# Substitutions in a minibinder against an ASCH/PUA domain protein

The target is an ASCH/PUA domain-containing protein from Bacilli, possibly one domain of it. Its binding site spans a helix, strands and adjoining loops.

Target sequence: MTIHELKILPEYYRAIIKGRKTFEVRKNDRNFKVGDCLILKEFKDEKYTGWKITVEVTYITDYEQKEEYVVMGIRLLKNTVHEWE

Starting minibinder, 94 residues: DDDIDFKFLYEVGDKMEKVKKKHPGATVRARDIETDKNGKFTGIFTFIFVKGNKFVRLKKKSKETSSSDEDIAKVYDEGRKLLKKFIKEVDALQ

Co-folded model of the target and the binder:
């Protein structure tokens, strides 16, 4: 299991924590694997807002994606930390 | 169907940023660390300030775990009261 810190824009951040967005599309420059955790840090106007949430990668596919891009299925963990720092 | 009060979350962020500005080098955190069985946040709030030997930690777990609009509003009202208490206690350290 590896932990990855990623920037995320407010619109997508809100959709994820509402449970409406259950996936991420990213260039796989981090060698993402199923079971990895993503710390999604809200990023607005060239700075972090302070809010972040941790999700687990549940599925990965590169089917029909641009070279080096993957779609990751993600879910909130049972003891998910949603925090400002 | 919003079971998360983003207005309150951004108020928290704003207040915590102001605390950080007043107290350079302080650790300031806010957390909502419990979810219900569906992964929805239930409004438990922890507010933490640490600088040197000065420390404030307030935590409140809401008794409400329902996702009804009335119960969520009560949870966030409790969160707002806790935030006010936190700011007051941090200010009293100075």
């Amino acid at each position: 299991m590896t932990i990855h810190e990623l920037k995320i824009l407010p619109e997508y951040y809100r959709a994820i924590i509402k449970g409406r967005k259950t996936f991420e599309v990213r260039k796989n420059d981090r060698n993402f694997k199923v079971g990895d955790c993503l710390i999604l840090k809200e990023f607005k106007d060239e700075k972090y807002t302070g809010w972040k949430i941790t999700v687990e990668v549940t599925y990965i596919t590169d089917y029909e994606q641009k070279e080096e891009y993957v779609v990751m299925g993600i879910r909130l963990l049972k003891n998910t930390v949603h925090e400002w720092e | 169907d919003d079971d998360i009060d983003f207005k309150f979350l951004y108020e928290v962020g704003d207040k915590m940023e102001k605390v950080k500005k007043k107290h350079p080098g302080a650790t300031v955190r806010a957390r909502d660390i419990e979810t219900d069985k569906n992964g929805k946040f239930t409004g438990i709030f922890t507010f933490i300030f640490v600088k040197g030997n000065k420390f404030v930690r307030l935590k409140k777990k809401s008794k409400e775990t329902s996702s009804s609009d009335e119960d969520i509003a009560k949870v966030y009202d409790e969160g707002r009261k806790l935030l006010k208490k936190f700011i007051k206690e941090v200010d009293a350290l100075q």

All structures and binding effects here are computed, and none has been tested experimentally. Each round alters the template, meaning the best design so far. Residues belong to the binder unless labelled as the target's.

## Round 1: D32I

How does D32I affect the thermodynamic favourability of binding?

Result: It is predicted to rise. Both residues hydrogen-bond from the binder's first strand to the backbone of target H82, but isoleucine also packs against target W51 and H82. These rings probably suit a hydrophobic neighbour better than a charged one. D32I is carried forward.

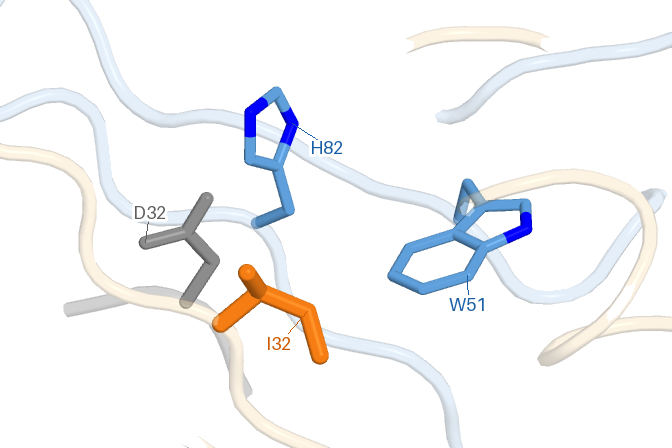
D32I beside target W51 and H82, with the old side chain gray, the new one orange and target residues blue. Here and below, any dashes link polar atoms that lie close in one sampled model; the text counts only contacts that most of the models share.

## Round 2: F6Y/I33Q

True or false: F6Y/I33Q would boost affinity.

Result: False; predicted affinity stays about level. In the first helix, Y6 keeps contact with target R14 and I17 but loses target K18. On the strand, Q33 keeps target V81 but loses target N79. Neither substitution is kept.

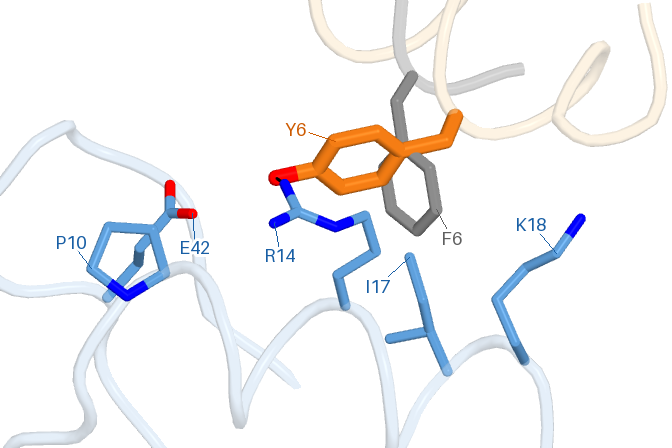
F6Y with target P10, R14, I17, K18 and E42.

## Round 3: D5E/K37E

Would D5E/K37E bind less well than the template?

Result: No, it is predicted to bind better. The longer E5, on the helix, retains the salt bridge to target K18 and adds a hydrogen bond to target H82. On the strand, K37E removes a positive charge beside target K78. Either could help, and both enter the template.

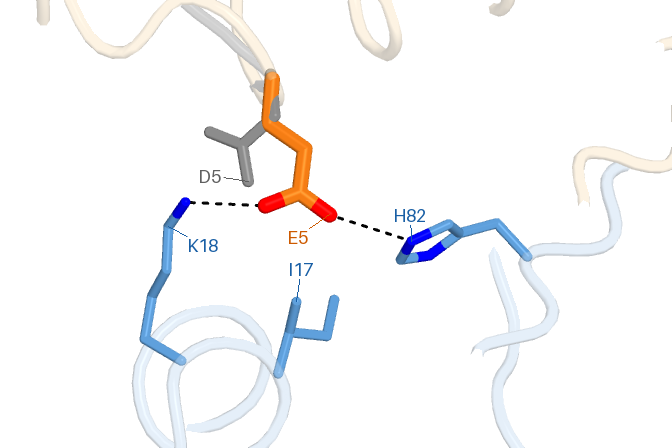
D5E with target I17, K18 and H82.

## Round 4: E5D

Does E5D bring about stronger binding?

Result: No, modelled binding weakens. Aspartate still pairs with target K18 but loses the hydrogen bond to target H82, suggesting that glutamate's extra reach matters. E5 stays.

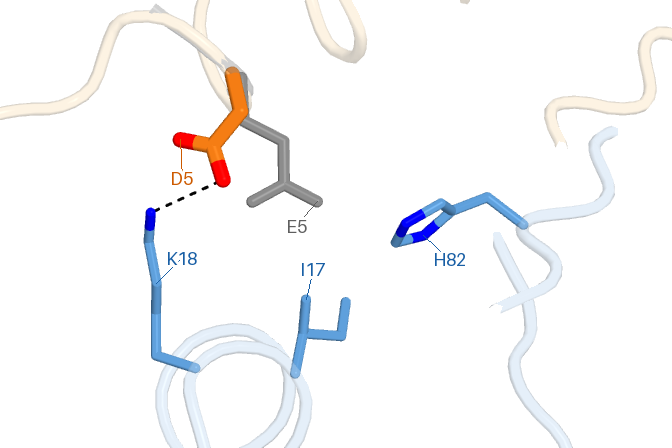
E5D with target I17, K18 and H82.

## Round 5: V12R/I32T

Would V12R/I32T be expected to raise or lower binding?

Result: Lower it greatly, by prediction. V12 on the helix and I32 on the strand both rest against target W51 in the template. The variant cannot be placed reliably, so its contacts are unknown, though polar groups plausibly disrupt this hydrophobic patch. The template stands.

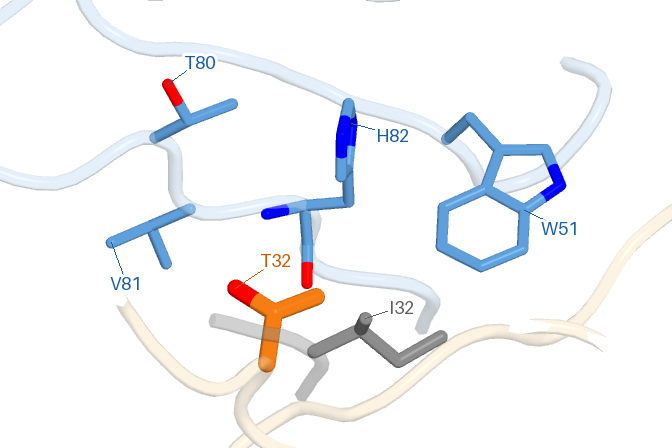
I32T, overlaid on the earlier design's pose, with target W51, T80, V81 and H82.

## Round 6: Y10D

What does Y10D do to the favourability of binding?

Result: It goes up in the model. At this helix position, a hydrogen bond to target R14 becomes a salt bridge, probably a better match for the positive arginine. Y10D joins the template.

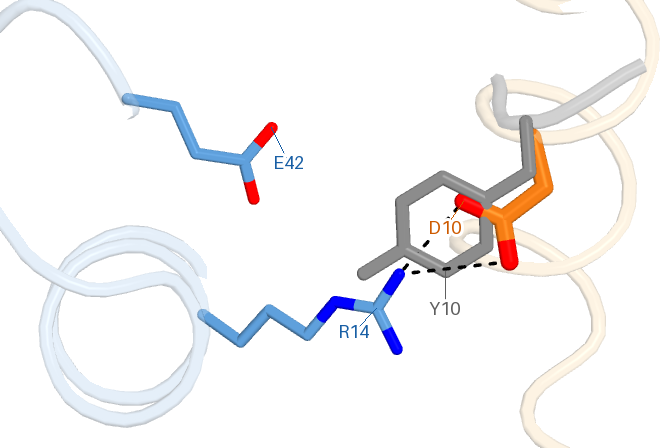
Y10D with target R14 and E42.

## Round 7: V12L

True or false: V12L would increase affinity.

Result: False; computed affinity holds roughly steady. Leucine lies against target W51 as valine does, and its extra bulk seems to add little. V12 remains.

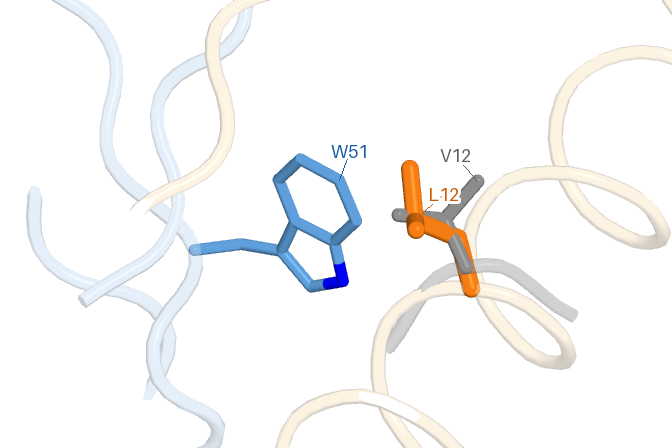
V12L with target W51.

## Round 8: M16W/A30T

Would M16W/A30T bind less well than the template?

Result: Yes, far less well, by prediction. Helix residue 16 still touches target W84. Strand residue 30 keeps its backbone bond to that tryptophan and now meets target W51, while D1 loses its salt bridge to target R14. Crowding is possible, but neither substitution can be singled out. Both are dropped.

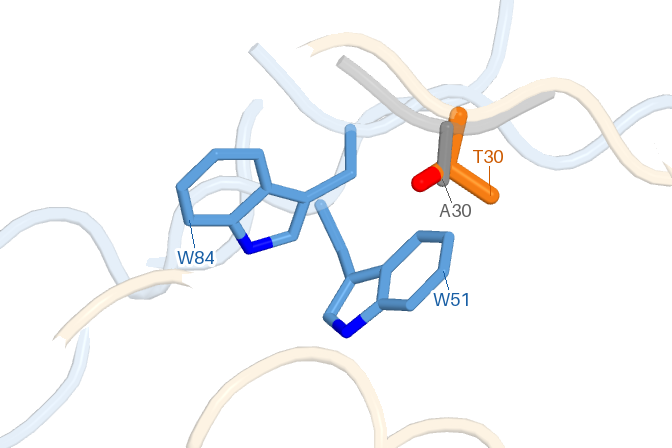
A30T with target W51 and W84.

## Round 9: I32V

Does I32V strengthen binding?

Result: No; predicted binding about matches the template's. Valine stops packing against target H82 but preserves the backbone bond and the contact with target W51, which may be sufficient. I32 is retained.

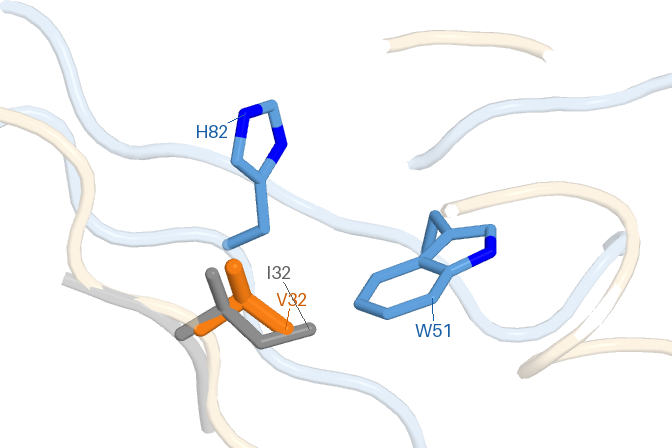
I32V with target W51 and H82.

## Round 10: D1Y

Should D1Y raise or lower binding?

Result: It is expected to lower it. D1, in the N-terminal loop, forms a salt bridge with target R14, whereas the uncharged tyrosine finds no lasting partner. D1 stays.

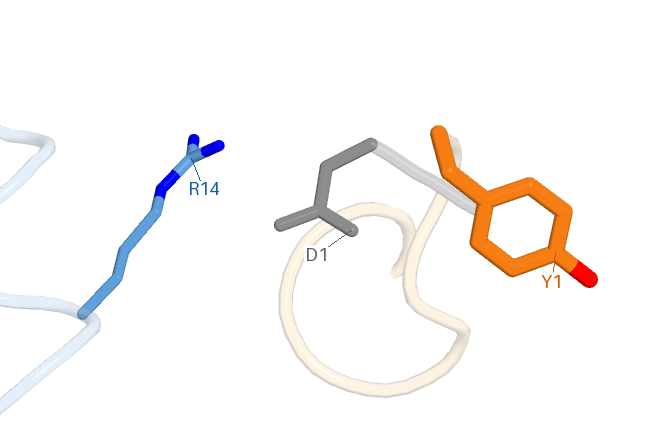
D1Y with target R14.

## Round 11: D1T/L9P

How is the favourability of binding affected by D1T/L9P?

Result: It is predicted to fall sharply. T1 only grazes target R14, giving up the salt bridge. P9 loses leucine's packing against target W51, and E5 its bond to target H82. Proline may also distort the helix, though the two substitutions' effects cannot be separated. Neither is kept.

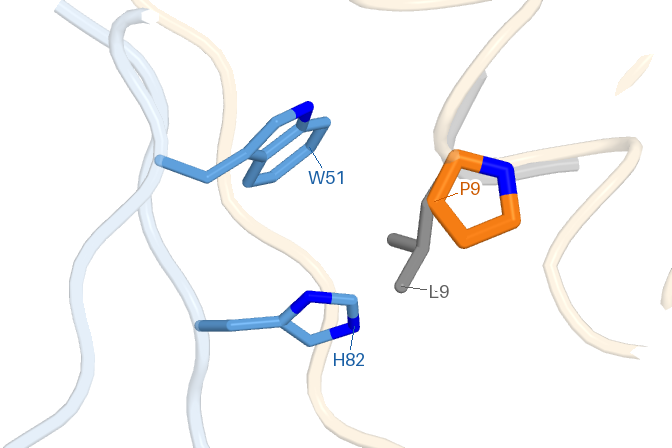
L9P with target W51 and H82.

## Round 12: F6Y

True or false: F6Y alone would boost affinity.

Result: False; predicted affinity drops. Tyrosine trades target I17 and K18 for packing against target Y13 and a hydrogen bond to target E42. D1 and D10 both lose their salt bridges to target R14. The hydroxyl may draw the ring out of place, a shift not seen in round 2, which included I33Q and used an earlier template. F6 stays.

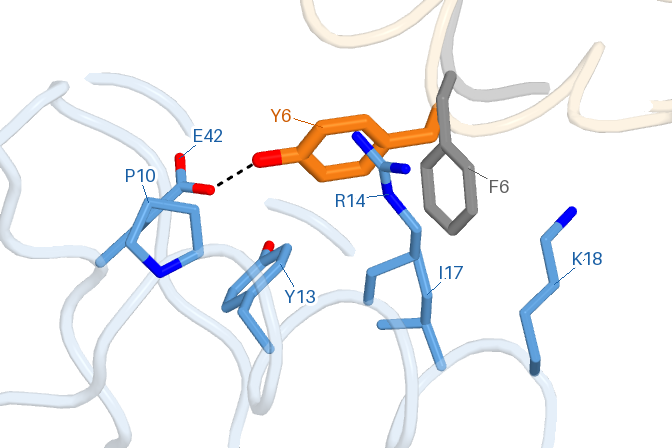
F6Y with target P10, Y13, R14, I17, K18 and E42.

## Round 13: L9M

Would L9M bind less well than the template?

Result: No, about as well in the model. Methionine, also long and hydrophobic, maintains the contacts with target W51 and H82 and reaches target Y13 without evident benefit. L9 remains.

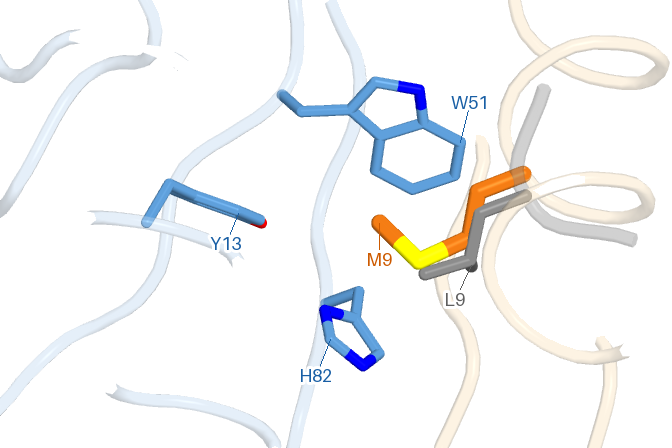
L9M with target Y13, W51 and H82.

## Round 14: R31G

Does R31G produce stronger binding?

Result: No, computed binding weakens. Arginine lies against target V81 and forms a salt bridge with target E83, while glycine merely brushes target H82 and may loosen the strand. R31 is retained.

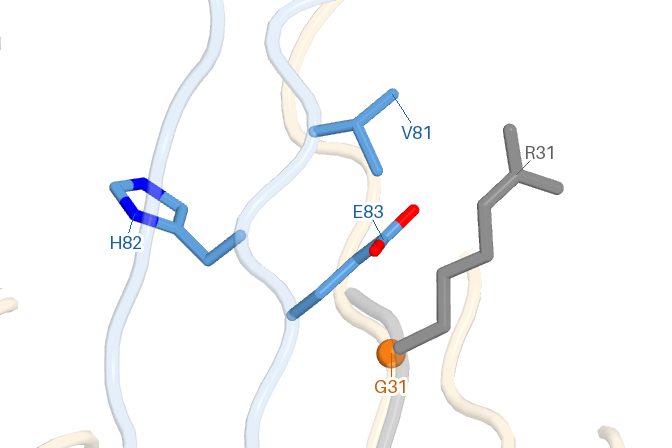
R31G with target V81, H82 and E83.

## Round 15: L9A

Relative to the template, would L9A raise or lower binding?

Result: The prediction is lower binding. Alanine still meets target W51 but no longer target H82, so it is probably too short to fill the space. L9 stays.

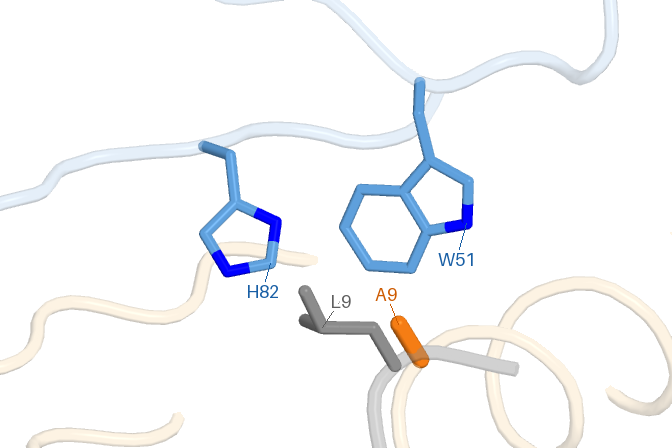
L9A with target W51 and H82.

## Round 16: D3L

How does D3L change the favourability of binding?

Result: It declines in the model. This loop residue loses its salt bridge to target K18, and D1 loses its own to target R14. D2 pairs with target K18 and R20 instead, apparently without making up the loss. D3 remains.

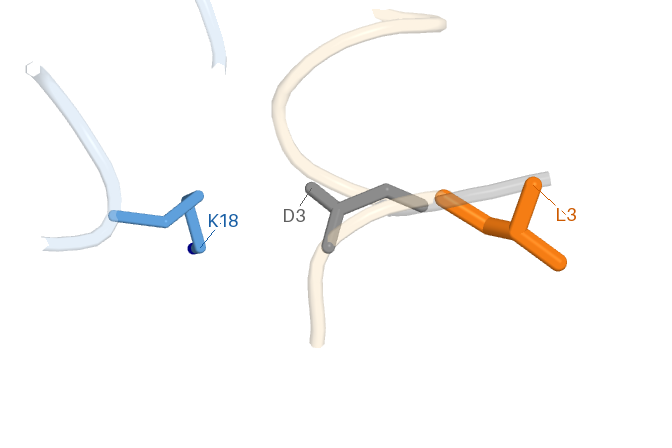
D3L with target K18.

## Round 17: D3Q/M16K

True or false: D3Q/M16K would improve affinity.

Result: False; predicted affinity falls steeply. The salt bridges from D3 and D1 disappear again. K16 still contacts target W84 but brings a charge to a hydrophobic contact, a possible further cost that is not tested alone. The template is unchanged.

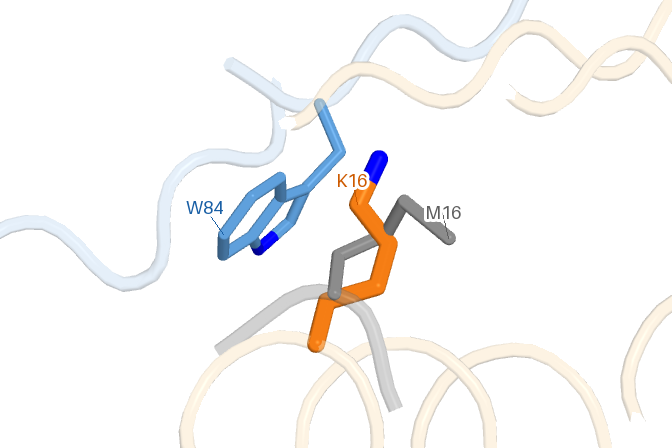
M16K with target W84.

## Round 18: E37Q

Would E37Q bind less well than the template?

Result: No, it is expected to bind better. Glutamate has no persistent target contact, whereas neutral glutamine settles against target K78. That packing may explain the gain, even though L9 loses a backbone hydrogen bond to target W51. E37Q is carried forward.

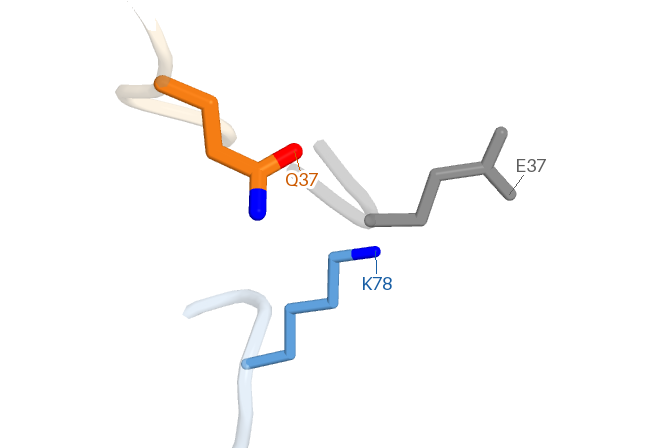
E37Q with target K78, the old binder overlaid on the new pose.

## Round 19: V12A

Does V12A lead to stronger binding?

Result: No, predicted binding weakens. Alanine scarcely reaches target W51, and a new contact between M16 and that ring seems not to compensate. V12 stays.

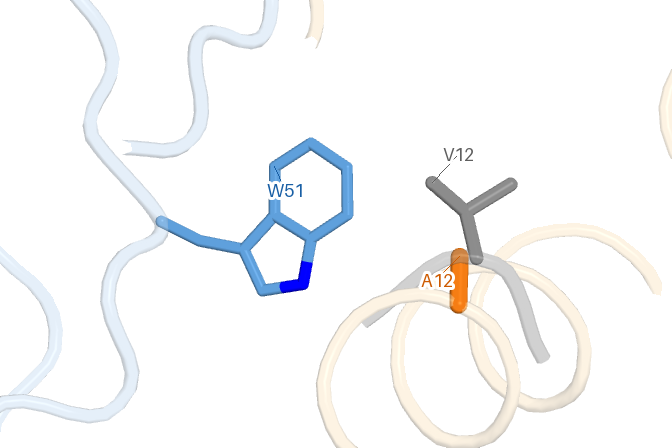
V12A with target W51.

## The final design: D5E/Y10D/D32I/K37Q

The template from round 18 is the best overall and is predicted to bind far better than the start, with a confidently modelled interface.

Final sequence: DDDIEFKFLDEVGDKMEKVKKKHPGATVRARIIETDQNGKFTGIFTFIFVKGNKFVRLKKKSKETSSSDEDIAKVYDEGRKLLKKFIKEVDALQ

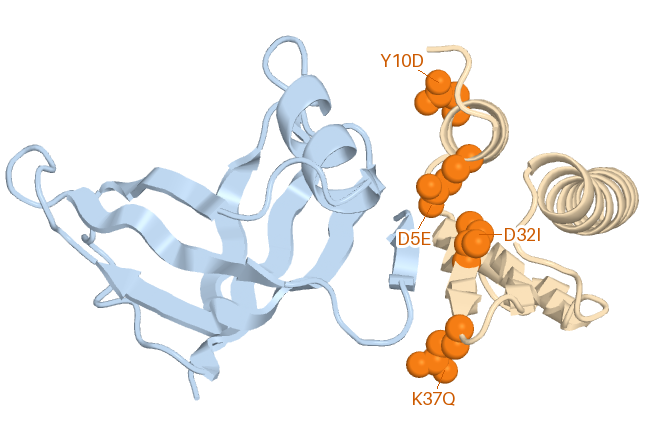
The final complex, with the target pale blue, the binder pale orange and side chains that differ from the start as orange spheres.

## What this target wants

The predictions favour a binder strand that pairs through the backbones of A30, I32 and E34 with target W84, H82 and T80. Along it, they prefer arginine to glycine at position 31 and glutamine to glutamate at 37.

Around target W51 and H82, they favour medium-sized hydrophobic side chains: leucine or methionine at binder position 9, valine or leucine at 12, and isoleucine or valine at 32. Facing target R14 and K18, they favour acids at binder positions 1, 3, 5 and 10, with glutamate at 5 to reach target H82, and phenylalanine at 6 against target I17.

The models argue against alanine at 9 or 12 and against removing the acids at 1 or 3. The largest predicted losses come from V12R/I32T, M16W/A30T, D1T/L9P and D3Q/M16K. Each brings charge, bulk or proline near target W51 or W84, although that evidence applies only to the pairs.